Target, small ribosomal subunit protein bS6 from Candidatus Pelagibacterales: MNFYEHTIIAKQDLSQNDLKAVEEKYASVINDNAGKVLKVEKWGILNFARKIKKYNKGFYIHYKFEGTNDTINNIKKNTKVDGSILRFLIIKYKKLDLNKEYFNKNEKK

Starting design, a 75-residue minibinder: GEPEIISSTLFQVKDNLFLLLETDKGFFLLINLNTNKIRPSYAKSKEEAIEEVRRIVENGEEYKFKKPNFSEFNQ

The site lay across the target's β-sheet and adjoining loops. Target residues Trp43, Tyr60, Leu89, Ile91, Tyr93, Tyr102 and Phe103 offered a largely hydrophobic surface, bordered by Arg87, Lys94, Lys100 and the stretch from Asn47 to Arg50. All structures and binding outcomes here were computed, not measured. Each variant was made from and compared with the baseline, meaning the best design up to that point.

## Asp15Asn

Binder Asp15, in a loop, rested against target Asn47 and Ala49 and shared a backbone hydrogen bond with Ala49. Introduced into the binder, Asp15Asn compromised the predicted affinity and was dropped. No reliable complex emerged. Asparagine keeps the shape but removes the charge, so a negative charge may have been useful near target Arg50.

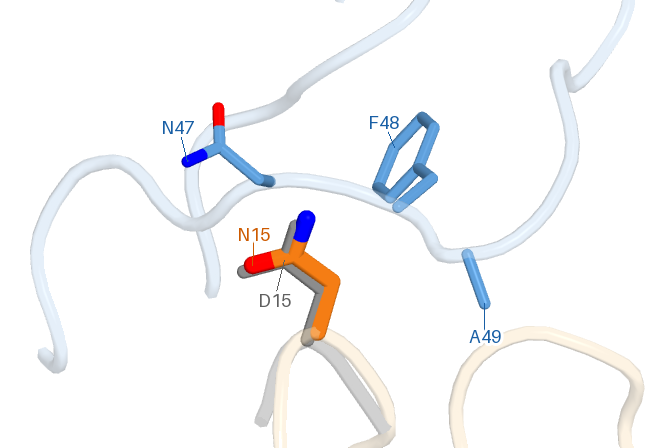
Asp15Asn, with the old side chain in gray, the new one in orange, and target Asn47, Phe48 and Ala49 in blue. In every panel, a dashed line is a polar contact in that particular model; the text follows the consensus of the predictions, so the two can differ.

## Leu10Ser

Leu10, on the binder's first strand, touched target Trp43, Tyr102 and Phe103. After Leu10Ser, the binder was predicted to hold the target more loosely than the baseline did, and the baseline stayed. The variant could not be placed with confidence. A small, polar serine probably left these aromatic rings poorly covered.

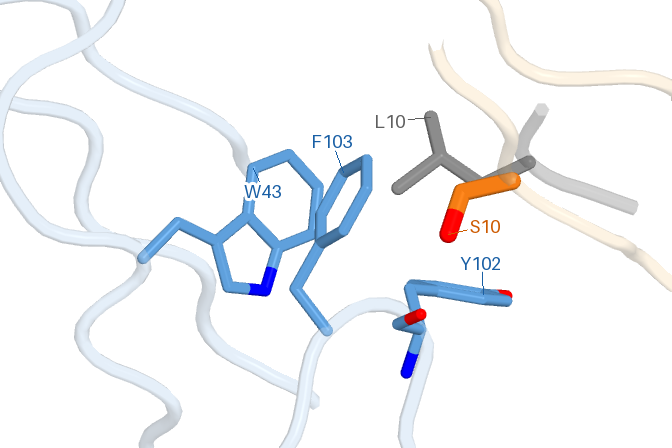
Leu10Ser beside target Trp43, Tyr102 and Phe103.

## Ile6Tyr

Binder Ile6, on the same strand, lay against target Lys94. The Ile6Tyr variant roughly tied with the baseline on predicted affinity and was not kept. Tyrosine preserved that contact, while binder Glu4 gained a salt bridge to Lys94 and binder Asn34 met target Arg50. The position appeared to tolerate a ring without benefiting from it.

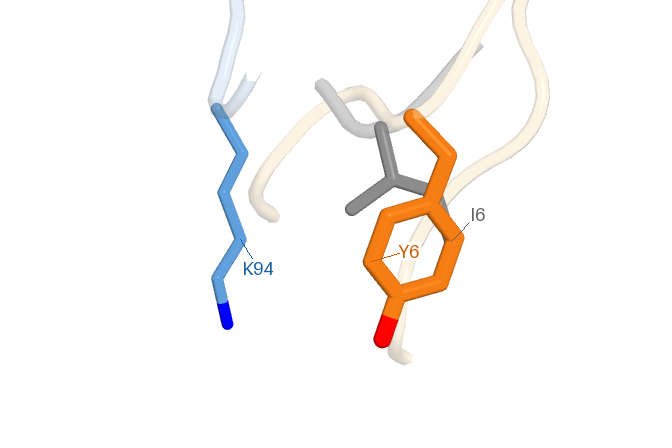
Ile6Tyr next to target Lys94.

## Glu4Tyr

Glu4, in the binder's N-terminal loop, also leaned on target Lys94. In simulations of the complex, the Glu4Tyr variant was predicted to bind less favorably than the baseline and was set aside. Its placement was uncertain, but losing an acidic side chain beside a lysine plausibly cost some electrostatic attraction.

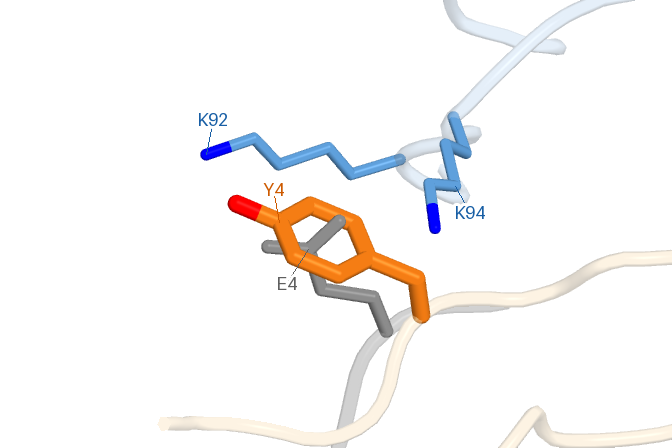
Glu4Tyr with target Lys92 and Lys94.

## Glu4Val + Asp15Ala

Binder Glu4 contacted target Lys94, and binder Asp15 contacted target Asn47 and Ala49. Introduced together, Glu4Val + Asp15Ala lowered the computed affinity, and neither was kept. There was no dependable structure to inspect. The result fitted a preference for acids at both positions, although the two effects could not be separated.

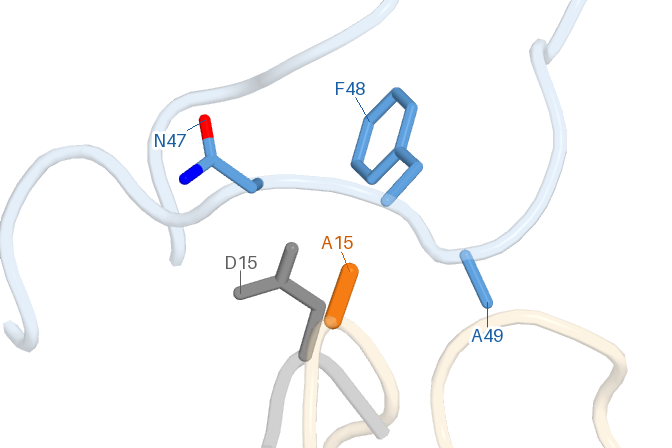
Asp15Ala with target Asn47, Phe48 and Ala49.

## Leu17Tyr

Leu17, on the binder's second strand, sat against target Trp43 and Tyr60. After Leu17Tyr, the modelled grip on the target was looser than the baseline's, so leucine stayed. No convincing binding mode was found. The longer, rigid tyrosine may have been too bulky to fit against the target's rings.

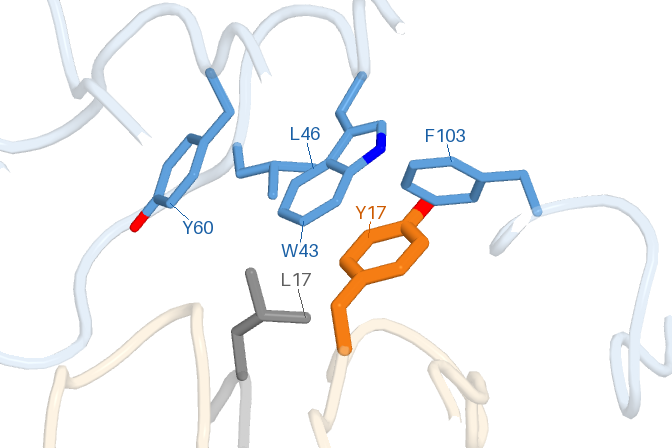
Leu17Tyr among target Trp43, Leu46, Tyr60 and Phe103.

## Asn74Ile

Asn74, in the binder's C-terminal tail, had no lasting contact with the target. Against the baseline, the Asn74Ile variant won on predicted affinity and was carried forward. Isoleucine settled onto target Leu89, and binder Phe73 gained a backbone hydrogen bond with target Lys92. Binder Gln75 reached the target helix, touching Ile72 and hydrogen bonding to Lys76. A hydrophobic anchor probably held the tail down, letting its neighbors engage.

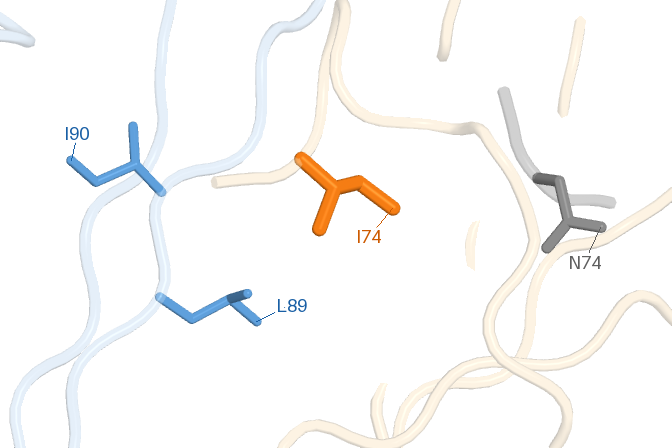
Asn74Ile near target Leu89 and Ile90, with the old binder laid onto the new pose.

## Lys14Asp

Binder Lys14 occupied a loop and made no consistent target contact. In simulations, the Lys14Asp variant was expected to bind about as favorably as the baseline and was not adopted. Aspartate found no steady partner either, and binder Gln75 slipped off target Ile72 and Ile90. The charge reversal probably mattered little because the side chain lay outside the interface.

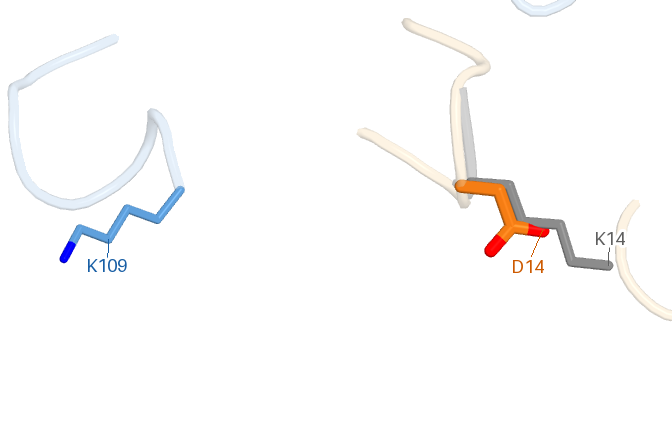
Lys14Asp with target Lys109.

## Asn34Glu

Binder Asn34, in a loop, was linked to target Arg87 by a backbone hydrogen bond. Introducing Asn34Glu improved the predicted affinity, and this variant became the baseline. Glutamate kept that bond, lay against target Phe48 and Ala49, and hydrogen bonded to the Ala49 backbone. Binder Asn36 gained contact with target Leu89, while binder Asn16 lost target Ala49. The longer side chain likely reached the target loop better, with a charge suited to nearby Arg50.

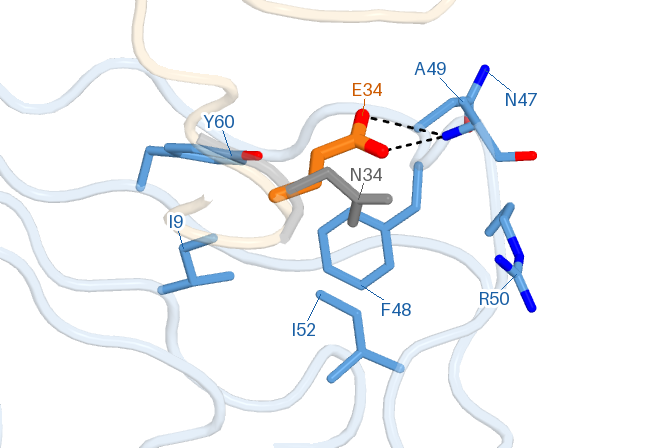
Asn34Glu with target residues including Phe48, Ala49, Arg50 and Tyr60.

## Ile31Thr + Glu34Gly

Ile31, on the binder's third strand, covered target Leu89 and Ile91, while binder Glu34 engaged target Phe48, Ala49 and Arg87. After Ile31Thr + Glu34Gly, the binder was expected to hold on far more loosely than the baseline, and the pair was discarded. The complex was not reliably modelled. Threonine would reduce hydrophobic coverage and glycine would remove the side chain reaching the target loop, so either or both could have been responsible.

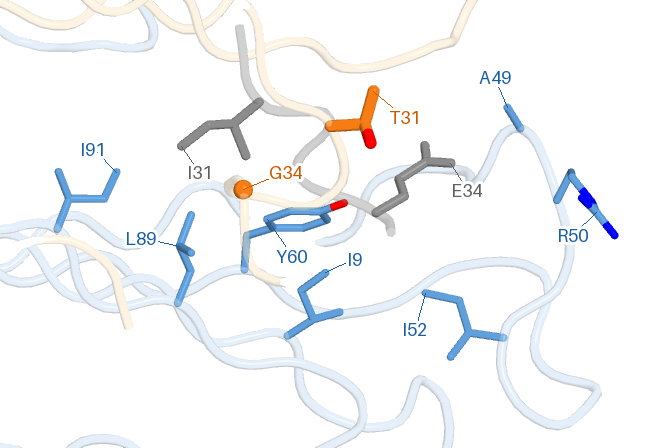
Ile31Thr + Glu34Gly laid onto the earlier design's pose, near target Ala49, Arg50, Leu89 and Ile91.

## Leu21Phe

Leu21, on the binder's second strand, touched target Ile91. Against the baseline, the Leu21Phe variant lost heavily on predicted affinity and was dropped. Phenylalanine still touched Ile91. Binder Ile6 left target Lys94 and binder Gln75 lost its hydrogen bond to target Lys76, though gains included a salt bridge from binder Glu62 to target Arg50. The larger ring may have shifted the binder, but these contacts did not explain so large a loss.

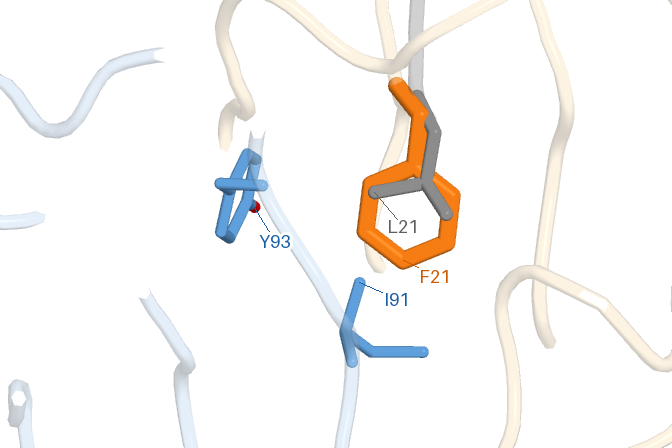
Leu21Phe beside target Ile91 and Tyr93.

## Ser8Ala

Ser8, on the binder's first strand, hydrogen bonded to target Tyr93 and Tyr102 and had a backbone hydrogen bond with target Lys100. In simulations, the computed binding of the Ser8Ala variant was far less favorable than the baseline's, so serine stayed. Alanine retained contact with Tyr93 but none of those bonds, and binder Ile5, Ile6 and Asp24 lost their links to target Lys94, although binder Glu4 gained a salt bridge there. Since alanine lacks only the hydroxyl, that group probably held the strand in position.

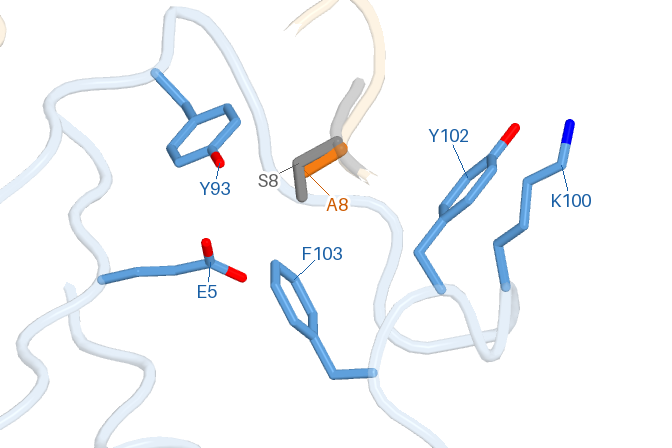
Ser8Ala with target Glu5, Tyr93, Lys100, Tyr102 and Phe103.

## Ser8Leu + Leu17Gln

Binder Ser8 bridged target Tyr93, Lys100 and Tyr102, and binder Leu17 rested on target Tyr60. Introduced together, Ser8Leu + Leu17Gln severely compromised the computed affinity and were rejected. No trustworthy arrangement resulted. Leucine cannot replace the serine's side-chain hydrogen bonds, and glutamine would put a polar group on an aromatic surface, so both may have contributed.

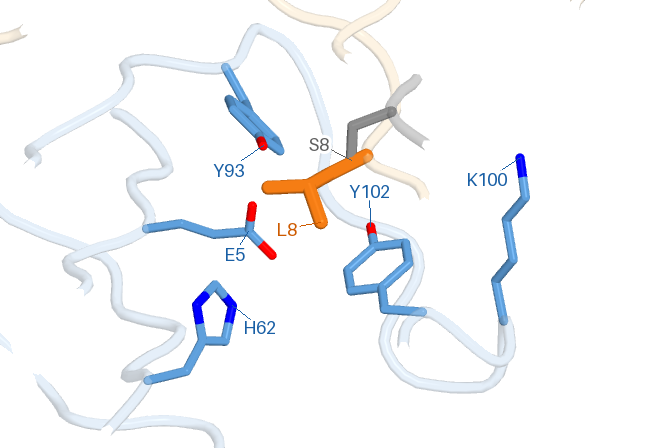
Ser8Leu with target Glu5, His62, Tyr93, Lys100 and Tyr102.

## Gly1Glu + Ile74Asp

Binder Gly1 had no stable target contact, whereas binder Ile74 sat on target Leu89. After Gly1Glu + Ile74Asp, the predicted hold was looser than that of the baseline, which was retained. Neither new residue engaged the target steadily. Binder Phe73 lost its backbone bond to target Lys92, Gln75 left target Ile72, and Asp24 lost its salt bridge to target Lys94. This suggested that the tail had lost its anchor, although Gly1Glu was not tested alone.

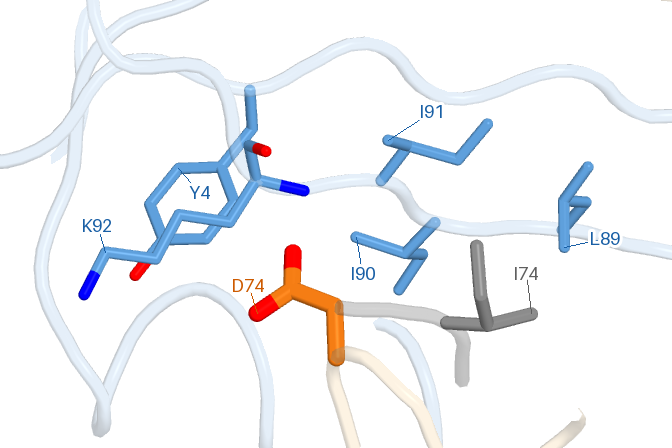
Ile74Asp near target Tyr4, Leu89, Ile90, Ile91 and Lys92.

## Leu10Met

Binder Leu10 nestled against target Trp43, Tyr102 and Phe103. The Leu10Met variant lost to the baseline on predicted affinity and was not kept. Methionine reached the same rings, while the salt bridge from binder Asp24 to target Lys94 disappeared. The local contacts offered no clear explanation, though branched leucine may have fitted more snugly than flexible methionine.

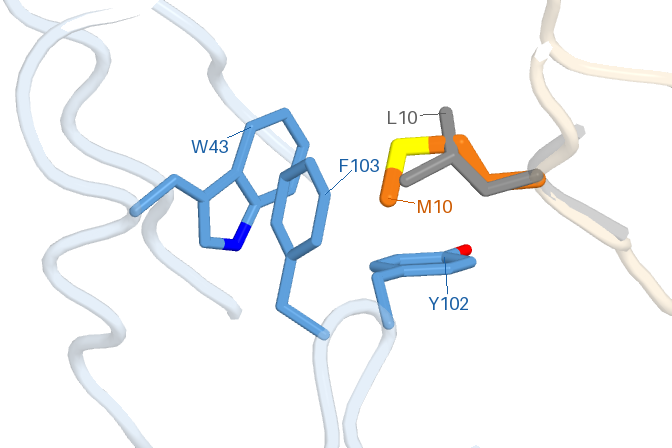
Leu10Met beside target Trp43, Tyr102 and Phe103.

## Leu19Phe + Glu72Lys

Leu19, on the binder's second strand, contacted target Tyr102, and Glu72, in its tail, only grazed target Lys92. In simulations, the Leu19Phe + Glu72Lys variant was predicted to bind more favorably than the baseline and replaced it. Phenylalanine kept Tyr102 and added target Trp43 and Ile91. The new lysine likewise only brushed Lys92, and binder Asn36 lost target Leu89. Fuller hydrophobic packing by the ring seemed a plausible reason, but neither mutation was isolated, so the gain belonged to the pair.

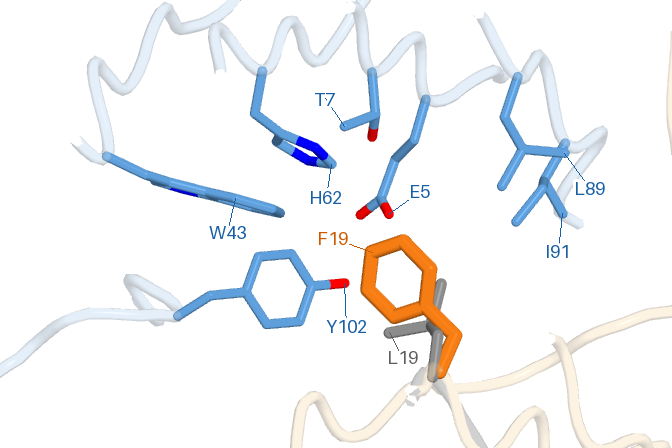
Leu19Phe among target residues including Trp43, His62, Ile91 and Tyr102.

## Leu33Asn

Binder Leu33, in a loop, lay on target Trp43. Introduced into the binder, Leu33Asn sharply reduced the predicted affinity and was discarded. The binder's position could not be established. Asparagine is similar in size but polar, which suggested that the tryptophan needed a nonpolar partner here.

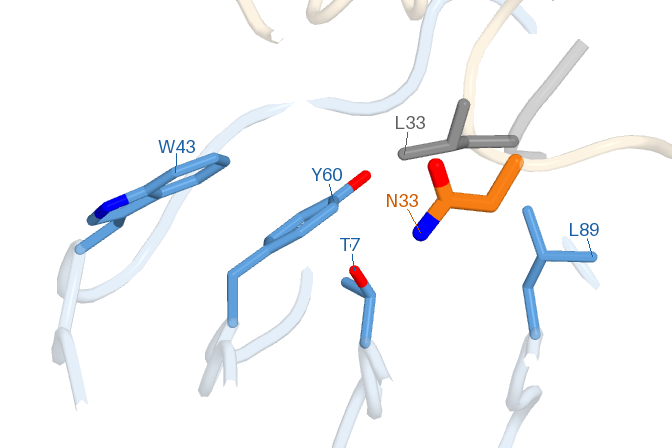
Leu33Asn with target Thr7, Trp43, Tyr60 and Leu89.

## Phe19Val + Asp24Thr

Binder Phe19 spanned target Trp43, Ile91 and Tyr102, and Asp24, in a binder loop, formed a salt bridge with target Lys94. After Phe19Val + Asp24Thr, the binder was predicted to hold on much more loosely than the baseline, which stayed. No credible complex was obtained. Valine probably left a gap and threonine could not form the salt bridge, but their shares of the loss were unknown.

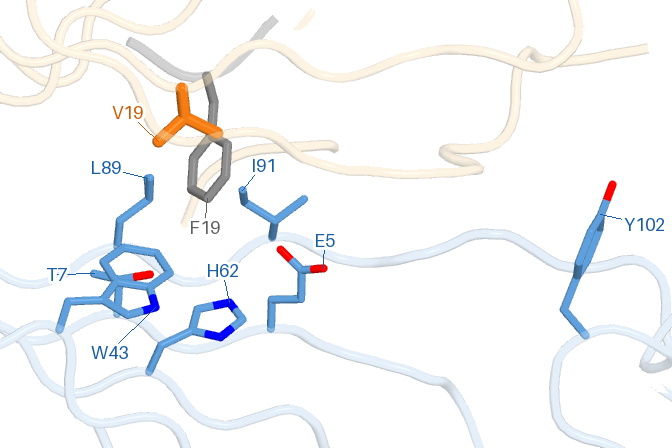
Phe19Val among target residues including Trp43, His62, Ile91 and Tyr102.

## Leu30Ala

Leu30, on the binder's third strand, made no persistent target contact. Against the baseline, the Leu30Ala variant won on predicted affinity and was kept. Alanine also stayed clear of the target, but binder Asn16, Leu17 and Phe19 gained contacts with target Ala49, Phe103 and His62, respectively. Binder Asp15, Phe19 and Asp24 lost their respective contacts with target Ala49, Ile91 and Lys94. These exchanges did not directly explain the gain, which may have come from the binder's sheet settling differently.

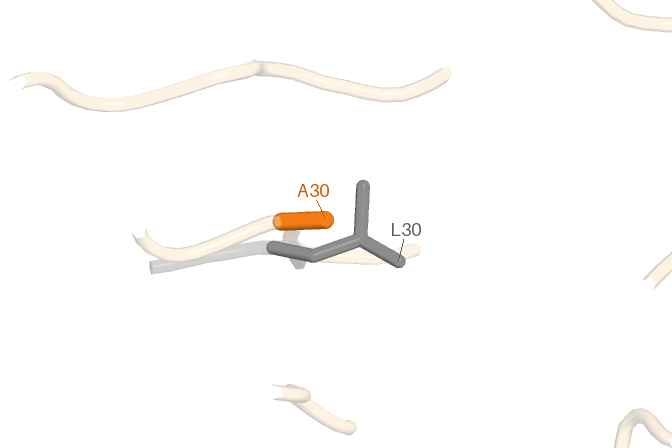
Leu30Ala, with no target residue close enough to be drawn.

## Best design and target preferences

The best design carried Leu19Phe + Leu30Ala + Asn34Glu + Glu72Lys + Asn74Ile. Its interface was modelled with confidence, and it was predicted to bind far better than the starting design.

Final sequence: GEPEIISSTLFQVKDNLFFLLETDKGFFLAINLETNKIRPSYAKSKEEAIEEVRRIVENGEEYKFKKPNFSKFIQ

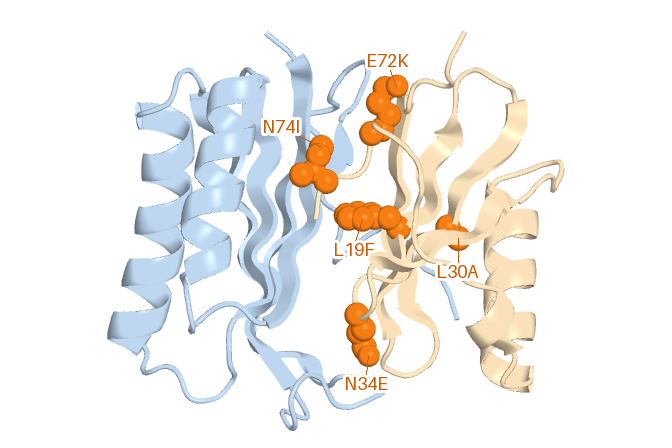
The final complex, with the target in pale blue, the binder in pale orange and the side chains that differ from the start as orange spheres.

The predictions favored a closely fitted hydrophobic face over the target's aromatic residues, Leu89 and Ile91. On the binder, this meant leucine at positions 10, 17, 21 and 33, together with Phe19 and Ile31, whose support came only from paired mutations. They also favored a hydrophobic tail anchor at binder Ile74, which in the final model touched target Ile72, Lys76 and Ile90, while the tail's backbone paired with target Ile90 and Lys92.

Around that face, the preferred binder residues were polar: Ser8 with its hydroxyl between target Tyr93 and Tyr102, Glu34 reaching the backbone of target Ala49 and Arg50, and acids at positions 4 and 15. Away from the interface, alanine was favored over leucine at position 30. The predictions argued against removing the Ser8 hydroxyl, neutralizing Glu4 or Asp15, putting aromatic rings at positions 17 or 21, and placing polar side chains at positions 10, 33 or 74.